Designing a minibinder against PaaD

The site considered here on PaaD, a phenylacetic acid degradation protein from Agromyces, poses a problem of mixed chemistry. Small nonpolar residues and glycines, spread over strands, loops and helices, lie among arginines and glutamates. A binder has to cover the nonpolar surface while accommodating charges and backbone groups that would otherwise be satisfied by water.

The target sequence is: MTDAATEPAINREMMQRDRAAAWLGLVVERDDPGHAVVSMVVREEMTNGFGITHGGIVFALADTAFAISCNEDERVTVAAGADIAFLKSTVPGQTLTATAVRRTRSGRTGLYDVSVVDEHGEAVAEFRGRSISTNRTF

The starting design is a helical minibinder of 85 residues: EEDDESASKSPEGPKADARLYEAARELFEANGGLSVEEAVELVWKKHPEDRGLVDDKQLLKLVKHAQVYVKQQAASSGGRRAASR

Predicted structure:
Amino acid sequence: MTDAATEPAINREMMQRDRAAAWLGLVVERDDPGHAVVSMVVREEMTNGFGITHGGIVFALADTAFAISCNEDERVTVAAGADIAFLKSTVPGQTLTATAVRRTRSGRTGLYDVSVVDEHGEAVAEFRGRSISTNRTF
Amino acid sequence: EEDDESASKSPEGPKADARLYEAARELFEANGGLSVEEAVELVWKKHPEDRGLVDDKQLLKLVKHAQVYVKQQAASSGGRRAASR
Repeated sequence: MTDAATEPAINREMMQRDRAAAWLGLVVERDDPGHAVVSMVVREEMTNGFGITHGGIVFALADTAFAISCNEDERVTVAAGADIAFLKSTVPGQTLTATAVRRTRSGRTGLYDVSVVDEHGEAVAEFRGRSISTNRTF
Repeated sequence: EEDDESASKSPEGPKADARLYEAARELFEANGGLSVEEAVELVWKKHPEDRGLVDDKQLLKLVKHAQVYVKQQAASSGGRRAASR
């Protein structure tokens, strides 16, 4: 139905106030109901003591894509739980892309998968988030 | 001996990307009114050695990311940017 690929730069109200996303330097590439794509360039200050991207940074990228994808309507929807599998280390300069897709929604709960890939399309992480819709609206 | 078919997976690729991204970030931090096109030109002037490792399309992506990052930091830090535009 929607041709979201022709939409201008994503200007979501929730992203406008997301200071963590601003610190990460996230770019929202796609924002459709149940489908979000977010990218990030790994910076030197994002590394752990081994010189690779801190796992918490990769988690934050995936979590943001999840948050965008699960906020499909006016109801504020938040994380109720998440897990991540780290598949490949990354280093400063790499561009990571997180793609969140809805698996299912039932009542107030939802389940979303996020795949994180590097600039060559190689798998970096897999994330699964469980959402819960609140009674609050934006 | 040169290995020209491994450039896409060599450790030199991410290092070049990091140098070019950081150069772009510094440019936008110093001059927030710089266009993406101007920044691309200046980054290439600063790091001509990376032309063999990073193509123009990839550099453009890195420069746009740097611009977004710098704009987001200025808006999020609670400080106002200096009136130097």

All the structures and binding effects described here come from computation, with no measurement behind them.

The starting binder works mainly through two helices. On helix 5, His65 lies against target Val27, Ser39, Met40 and Val41, while binder Leu62, Val68, Tyr69, Gln72 and Ser76 extend the contact face. Helix 2 contributes Pro14, Asp17, Tyr21 and Arg25, and Lys9 on helix 1 forms a salt bridge with target Glu122. Every mutation below is in the binder, and each design is made from and compared with the baseline, the best design so far.

The first design combines p.Pro14Ile, p.Val68Tyr and p.Tyr69Leu, and it ranks worse. In the baseline, binder Pro14 rests on target Val91 and Gln94, Val68 on target Val27, and Tyr69 on target Gly25 and Arg43. The variant cannot be placed reliably on the target, so its contacts are unknown. Crowding at position 68 or loss of the ring at 69 could contribute, but the three changes cannot be separated.

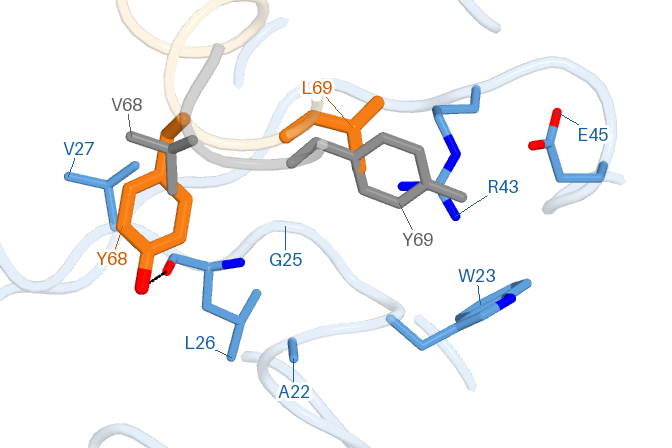
Binder p.Tyr69Leu and p.Val68Tyr, with old side chains in gray, new ones in orange, and target residues including Gly25, Val27 and Arg43 in blue. Here and below, any dashes link polar atoms that lie close in one sampled model; the description keeps to bonds found in a majority of the models.

Pairing p.Asp17Met with p.Leu62Glu gives a predicted loss. Binder Asp17 touches target Gly93 and sits near the like charge of target Glu119, while Leu62 covers target Val41. No dependable complex emerges for the variant. The cost of setting a carboxylate against valine may outweigh any relief from removing the acid at 17.

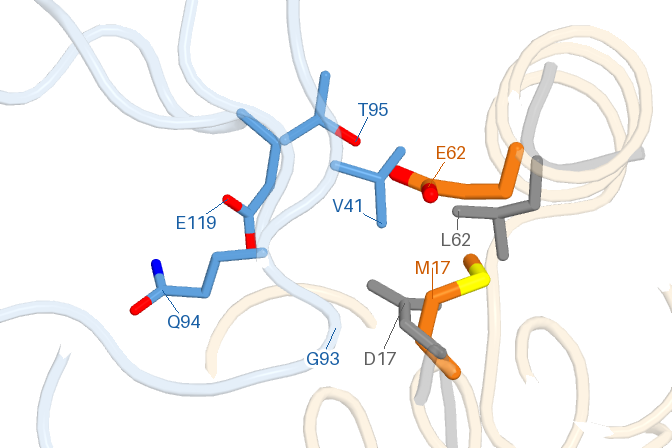
Binder p.Leu62Glu and p.Asp17Met, laid onto the earlier pose, with target Val41, Gly93 and Glu119.

With p.Ala18Leu and p.Tyr69Lys, the design is expected to be a weaker binder. Binder Ala18 only grazes target Pro92 and Gly93, whereas Tyr69 lies against target Gly25 and Arg43. The new binding geometry is uncertain, but lysine would replace a flat ring with a positive charge beside an arginine, a plausible liability. The starting design remains the baseline.

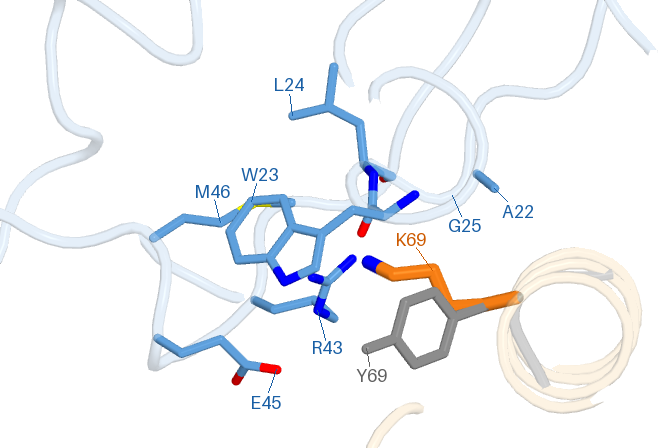
Binder p.Tyr69Lys, overlaid on the earlier pose, with target Gly25, Arg43 and Glu45.

The combination of p.Ala18Leu, p.Gln58Met and p.Tyr69Phe ranks better. Binder Leu18 settles against target Glu44, Pro92 and Gly93, surface that alanine hardly reaches. Met58 lies along target Glu119, where glutamine only brushes target Thr95, and Phe69 keeps the ring's contacts with target Gly25 and Arg43. Added packing with the ring preserved probably explains the gain, though no single mutation can take the credit. All three enter the baseline.

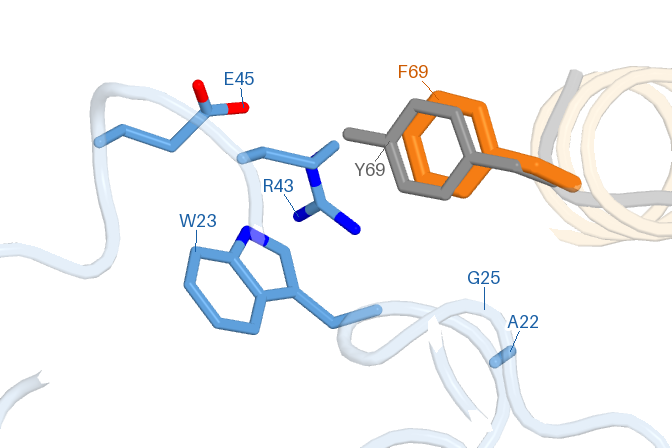
Binder p.Tyr69Phe with target Trp23, Gly25 and Arg43.

Next come p.Leu18Met and p.Leu62Ile, which bring a large predicted loss. The binder leucines being replaced cover the target's Pro92 region and Val41, respectively, and the variant has no trustworthy placement. Both substitutions keep hydrophobic character, which suggests that shape matters at one or both sites. Methionine is unbranched and more flexible, and isoleucine branches right beside the helix backbone.

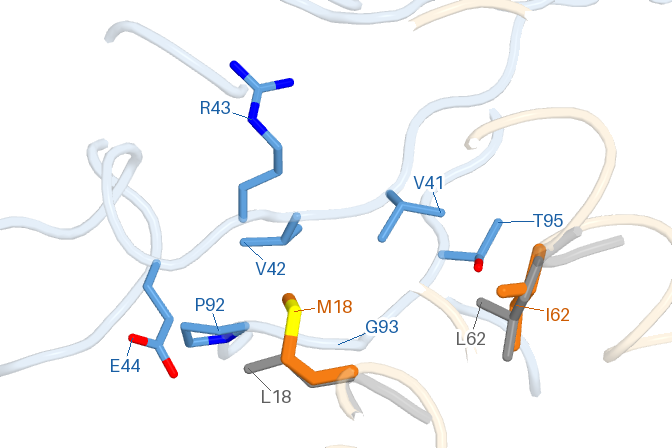
Binder p.Leu18Met and p.Leu62Ile with target Val41, Glu44, Pro92 and Gly93.

A design carrying p.Leu18Arg and p.Gln72Asn ranks far worse. In the baseline, binder Leu18 meets target Glu44, Pro92 and Gly93, and Gln72 meets target Ala22. Arginine might seem a natural partner for that glutamate, but the prediction offers no reliable structure to support such a pair. Disturbed packing at 18, shorter reach at 72, or both could be responsible.

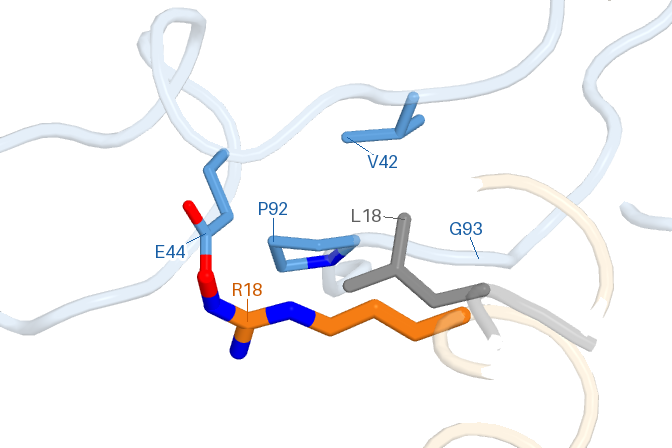
Binder p.Leu18Arg with target Val42, Glu44, Pro92 and Gly93.

Introducing p.Tyr21Ile and p.Phe69Gln is expected to make a much weaker binder. Both original rings contact target Arg43, with binder Tyr21 also covering target Val41 and Phe69 covering target Gly25. Aromatic faces suit the broad side chain of arginine and the exposed backbone of glycine. Their removal is a reasonable explanation, although the variant's own contacts are unresolved.

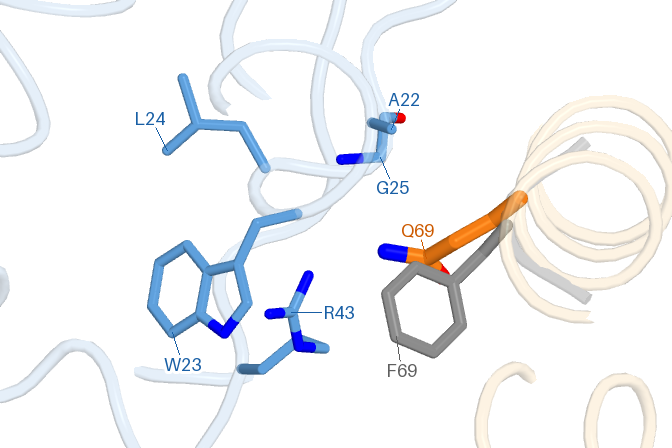
Binder p.Phe69Gln, laid onto the earlier pose, with target Trp23, Gly25 and Arg43.

The mutations p.Ala7Leu and p.Gln72Ile together rank far worse. Binder Ala7 has no consistent partner on the target, while Gln72 rests on target Ala22. Isoleucine at 72 gives up a flexible polar side chain, and leucine at 7 might disturb the binder itself. Without a credible model of the complex, neither can be singled out, and the baseline stays as it is.

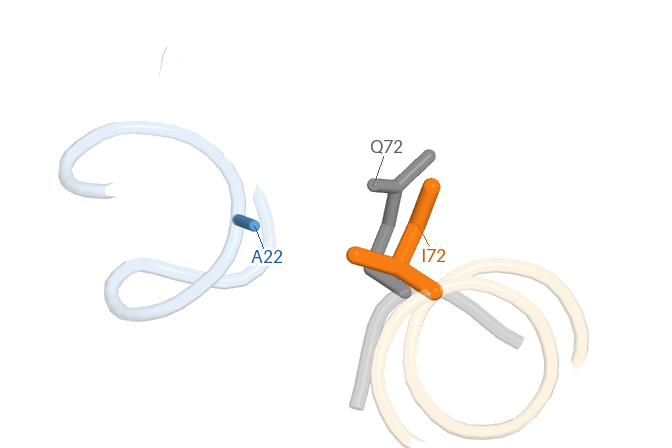
Binder p.Gln72Ile, overlaid on the earlier pose, with target Ala22.

For p.Lys9Arg with p.Phe69Tyr, the result is a predicted gain. Binder Lys9 makes no lasting contact in this baseline, and Arg9 just reaches target Glu122. The restored Tyr69 stays against target Arg43, though in this model it lacks the contact that phenylalanine makes with target Gly25. These small differences do not clearly explain the improvement. Both mutations are carried forward.

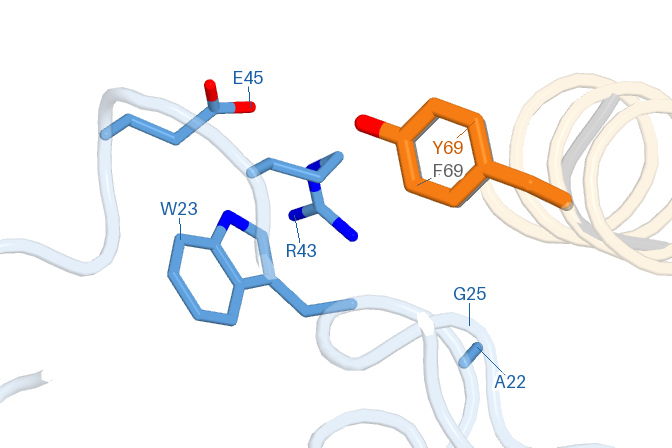
Binder p.Phe69Tyr with target Gly25, Arg43 and Glu45.

On its own, p.Gln73Met leaves the ranking essentially unchanged. Binder Gln73 forms a hydrogen bond to the backbone of target Ala22, whereas methionine leans on target Trp23. A polar interaction appears to be exchanged for a nonpolar one of similar worth. The baseline keeps glutamine.

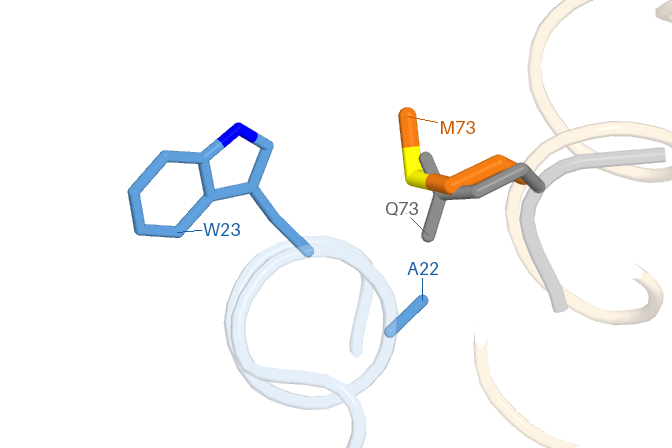
Binder p.Gln73Met with target Ala22 and Trp23.

The single mutation p.Ser76Leu ranks better. Binder Ser76 only skims target Arg19 and Ala22, while leucine makes substantial contact with both. Alanine's methyl group and the hydrocarbon portion of arginine offer nonpolar surface, which the larger side chain is presumably better able to cover. Leu76 joins the baseline.

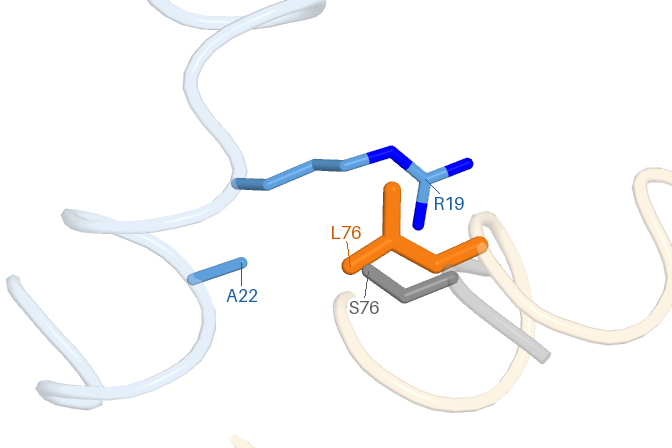
Binder p.Ser76Leu with target Arg19 and Ala22.

With p.His65Tyr, the predicted loss is large. Binder His65 fits against target Val27, Ser39, Met40 and Val41 and forms a hydrogen bond to that serine. The tyrosine variant finds no convincing binding arrangement. Its longer side chain probably cannot occupy the same space or reproduce the hydrogen bond, and since nothing else changes, the loss belongs to this position.

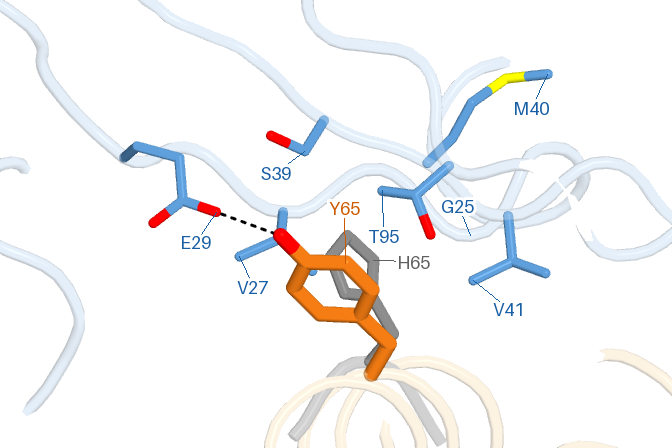
Binder p.His65Tyr with target Val27, Ser39, Met40 and Val41.

The design with p.Arg9Asn and p.Arg25Lys ranks worse. Binder Arg9 lies against target His120 in the current baseline, and the shorter asparagine holds no regular contact. At binder position 25, lysine leaves a positive charge near target Arg43, just as arginine does. Lost reach at 9 is the more visible explanation, but it is not tested alone.

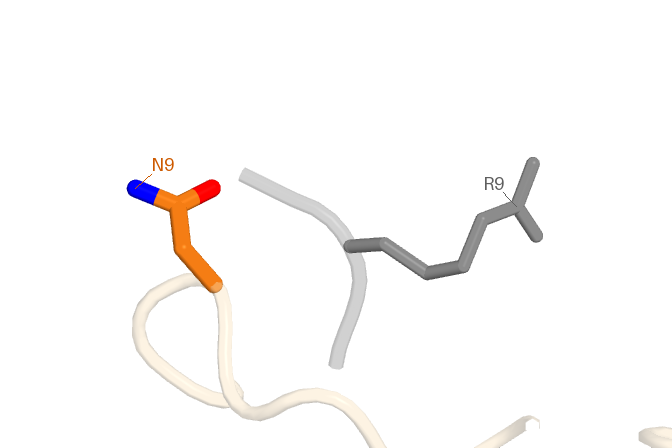
Binder p.Arg9Asn, with the old binder laid onto the new pose and no target residue close enough to draw.

Together, p.Ser6Glu, p.Ala23Arg and p.Gln72Asn are expected to weaken binding. Binder positions 6 and 23 have no stable target contact before or after. Gln72 touches target Ala22 and forms a hydrogen bond to the backbone of target Leu26. Asparagine still touches Ala22 but bonds to that residue's backbone instead, and binder Gln73 loses its own bond there. The shorter amide seems to rearrange the local hydrogen bonds unfavorably, and the design is set aside.

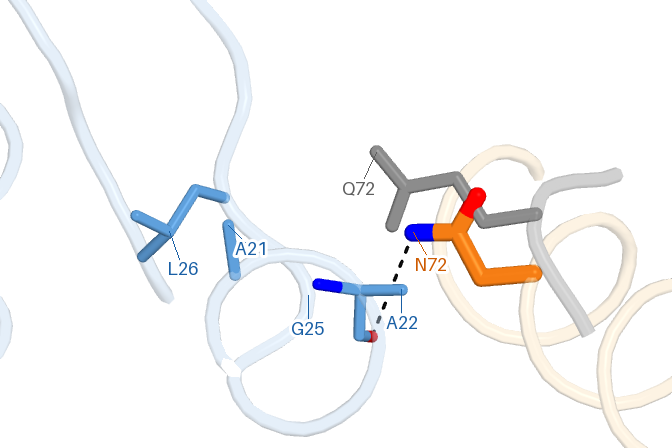
Binder p.Gln72Asn with target Ala21, Ala22, Gly25 and Leu26.

Combining p.Ser6Glu with p.Asp17Lys yields a predicted gain. Binder Lys17 preserves the contact with target Gly93 and forms a salt bridge with target Glu119, where aspartate places like charges close together. Turning repulsion into attraction is the likely reason. Binder Glu6 still has no steady partner, although an indirect contribution cannot be excluded. Both mutations pass into the baseline.

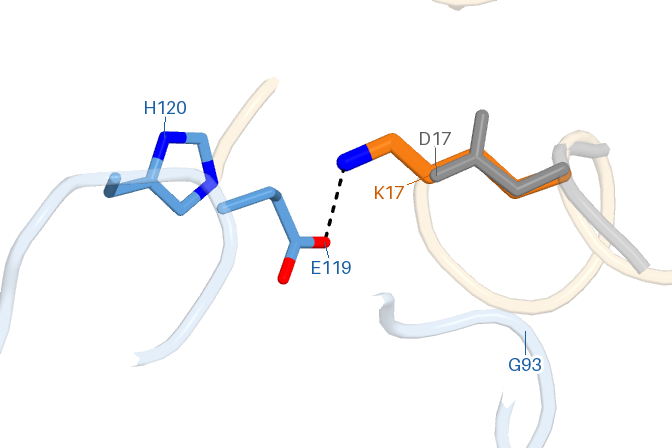
Binder p.Asp17Lys with target Gly93, Glu119 and His120.

Tested alone, p.Gln72Asn ranks worse. Asparagine keeps the contact with target Ala22 but loses the hydrogen bond to the backbone of target Leu26. The two side chains carry the same amide and differ by one methylene, so reach appears to be what matters. This mutation may also have contributed to the earlier losses in which it appears.

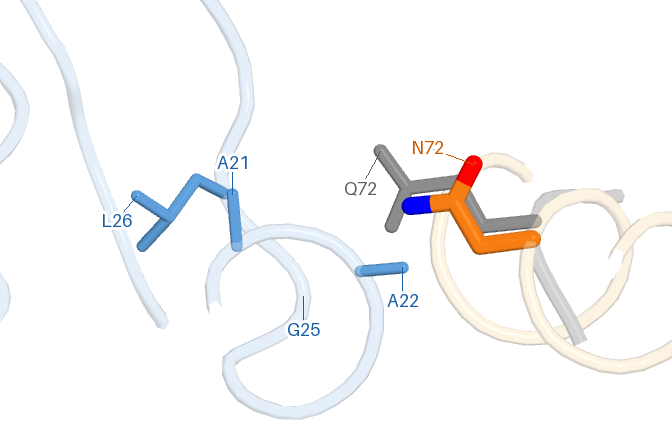
Binder p.Gln72Asn beside target Ala22 and Leu26, with target Ala21 and Gly25 also drawn.

The mutation p.Lys64Arg ranks about level with the baseline. Neither side chain at binder position 64 engages the target consistently, and the charge is conserved, so there is little reason to expect a difference. Lysine stays.

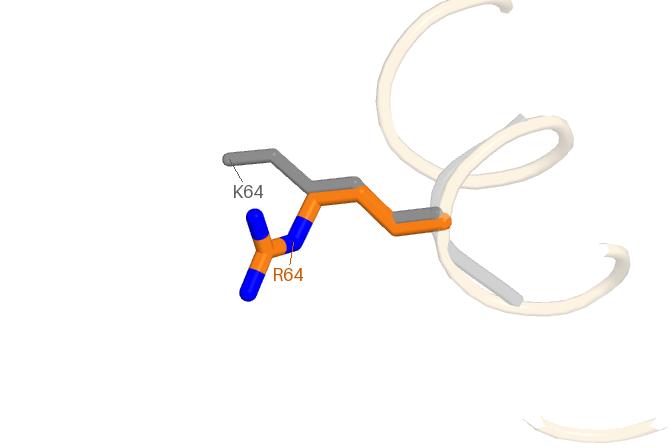
Binder p.Lys64Arg, with no target residue near enough to be shown.

The best design overall carries p.Ser6Glu, p.Lys9Arg, p.Asp17Lys, p.Ala18Leu, p.Gln58Met and p.Ser76Leu, with position 69 back at its original tyrosine. It ranks far better than the start, and its interface is predicted with confidence.

Its sequence is: EEDDEEASRSPEGPKAKLRLYEAARELFEANGGLSVEEAVELVWKKHPEDRGLVDDKMLLKLVKHAQVYVKQQAALSGGRRAASR

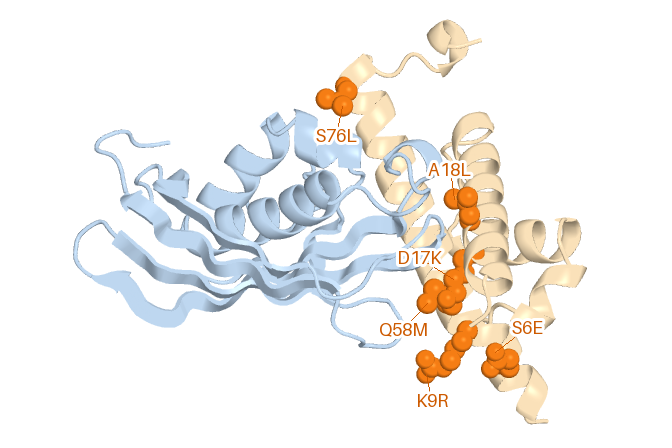
The whole final complex, with the target in pale blue, the binder in pale orange, and side chains that differ from the start as orange spheres.

Against this target, the predictions favor a helix 5 built around His65, which covers the target's strands and bonds to its Ser39, and Gln72, which is long enough to reach the backbone of target Leu26. They also favor leucine over serine at 76, against target Arg19 and Ala22. These preferences have the firmest support because each is tested alone. Binder position 73 accepts glutamine or methionine, and 64 accepts lysine or arginine.

From combined mutations, the predictions more tentatively favor aromatic rings at binder 21 and 69 beside target Arg43, leucine at 18 against target Pro92 and Gly93, and leucine at 62 on target Val41. Binder Pro14, Met58 and Val68 complete the modelled packing. Facing the target's acidic loop, long positive side chains are preferred, with Lys17 pairing with target Glu119 and Arg9 with target Glu122 in the final model. The changes to avoid, by the same predictions, are tyrosine at binder 65, a shorter amide at 72, loss of the aromatic rings, and acids facing target Val41 or Glu119. Even hydrophobic substitutes for the binder's leucines at 18 and 62 call for caution, since the favored side chains appear to match this surface in shape as well as chemistry.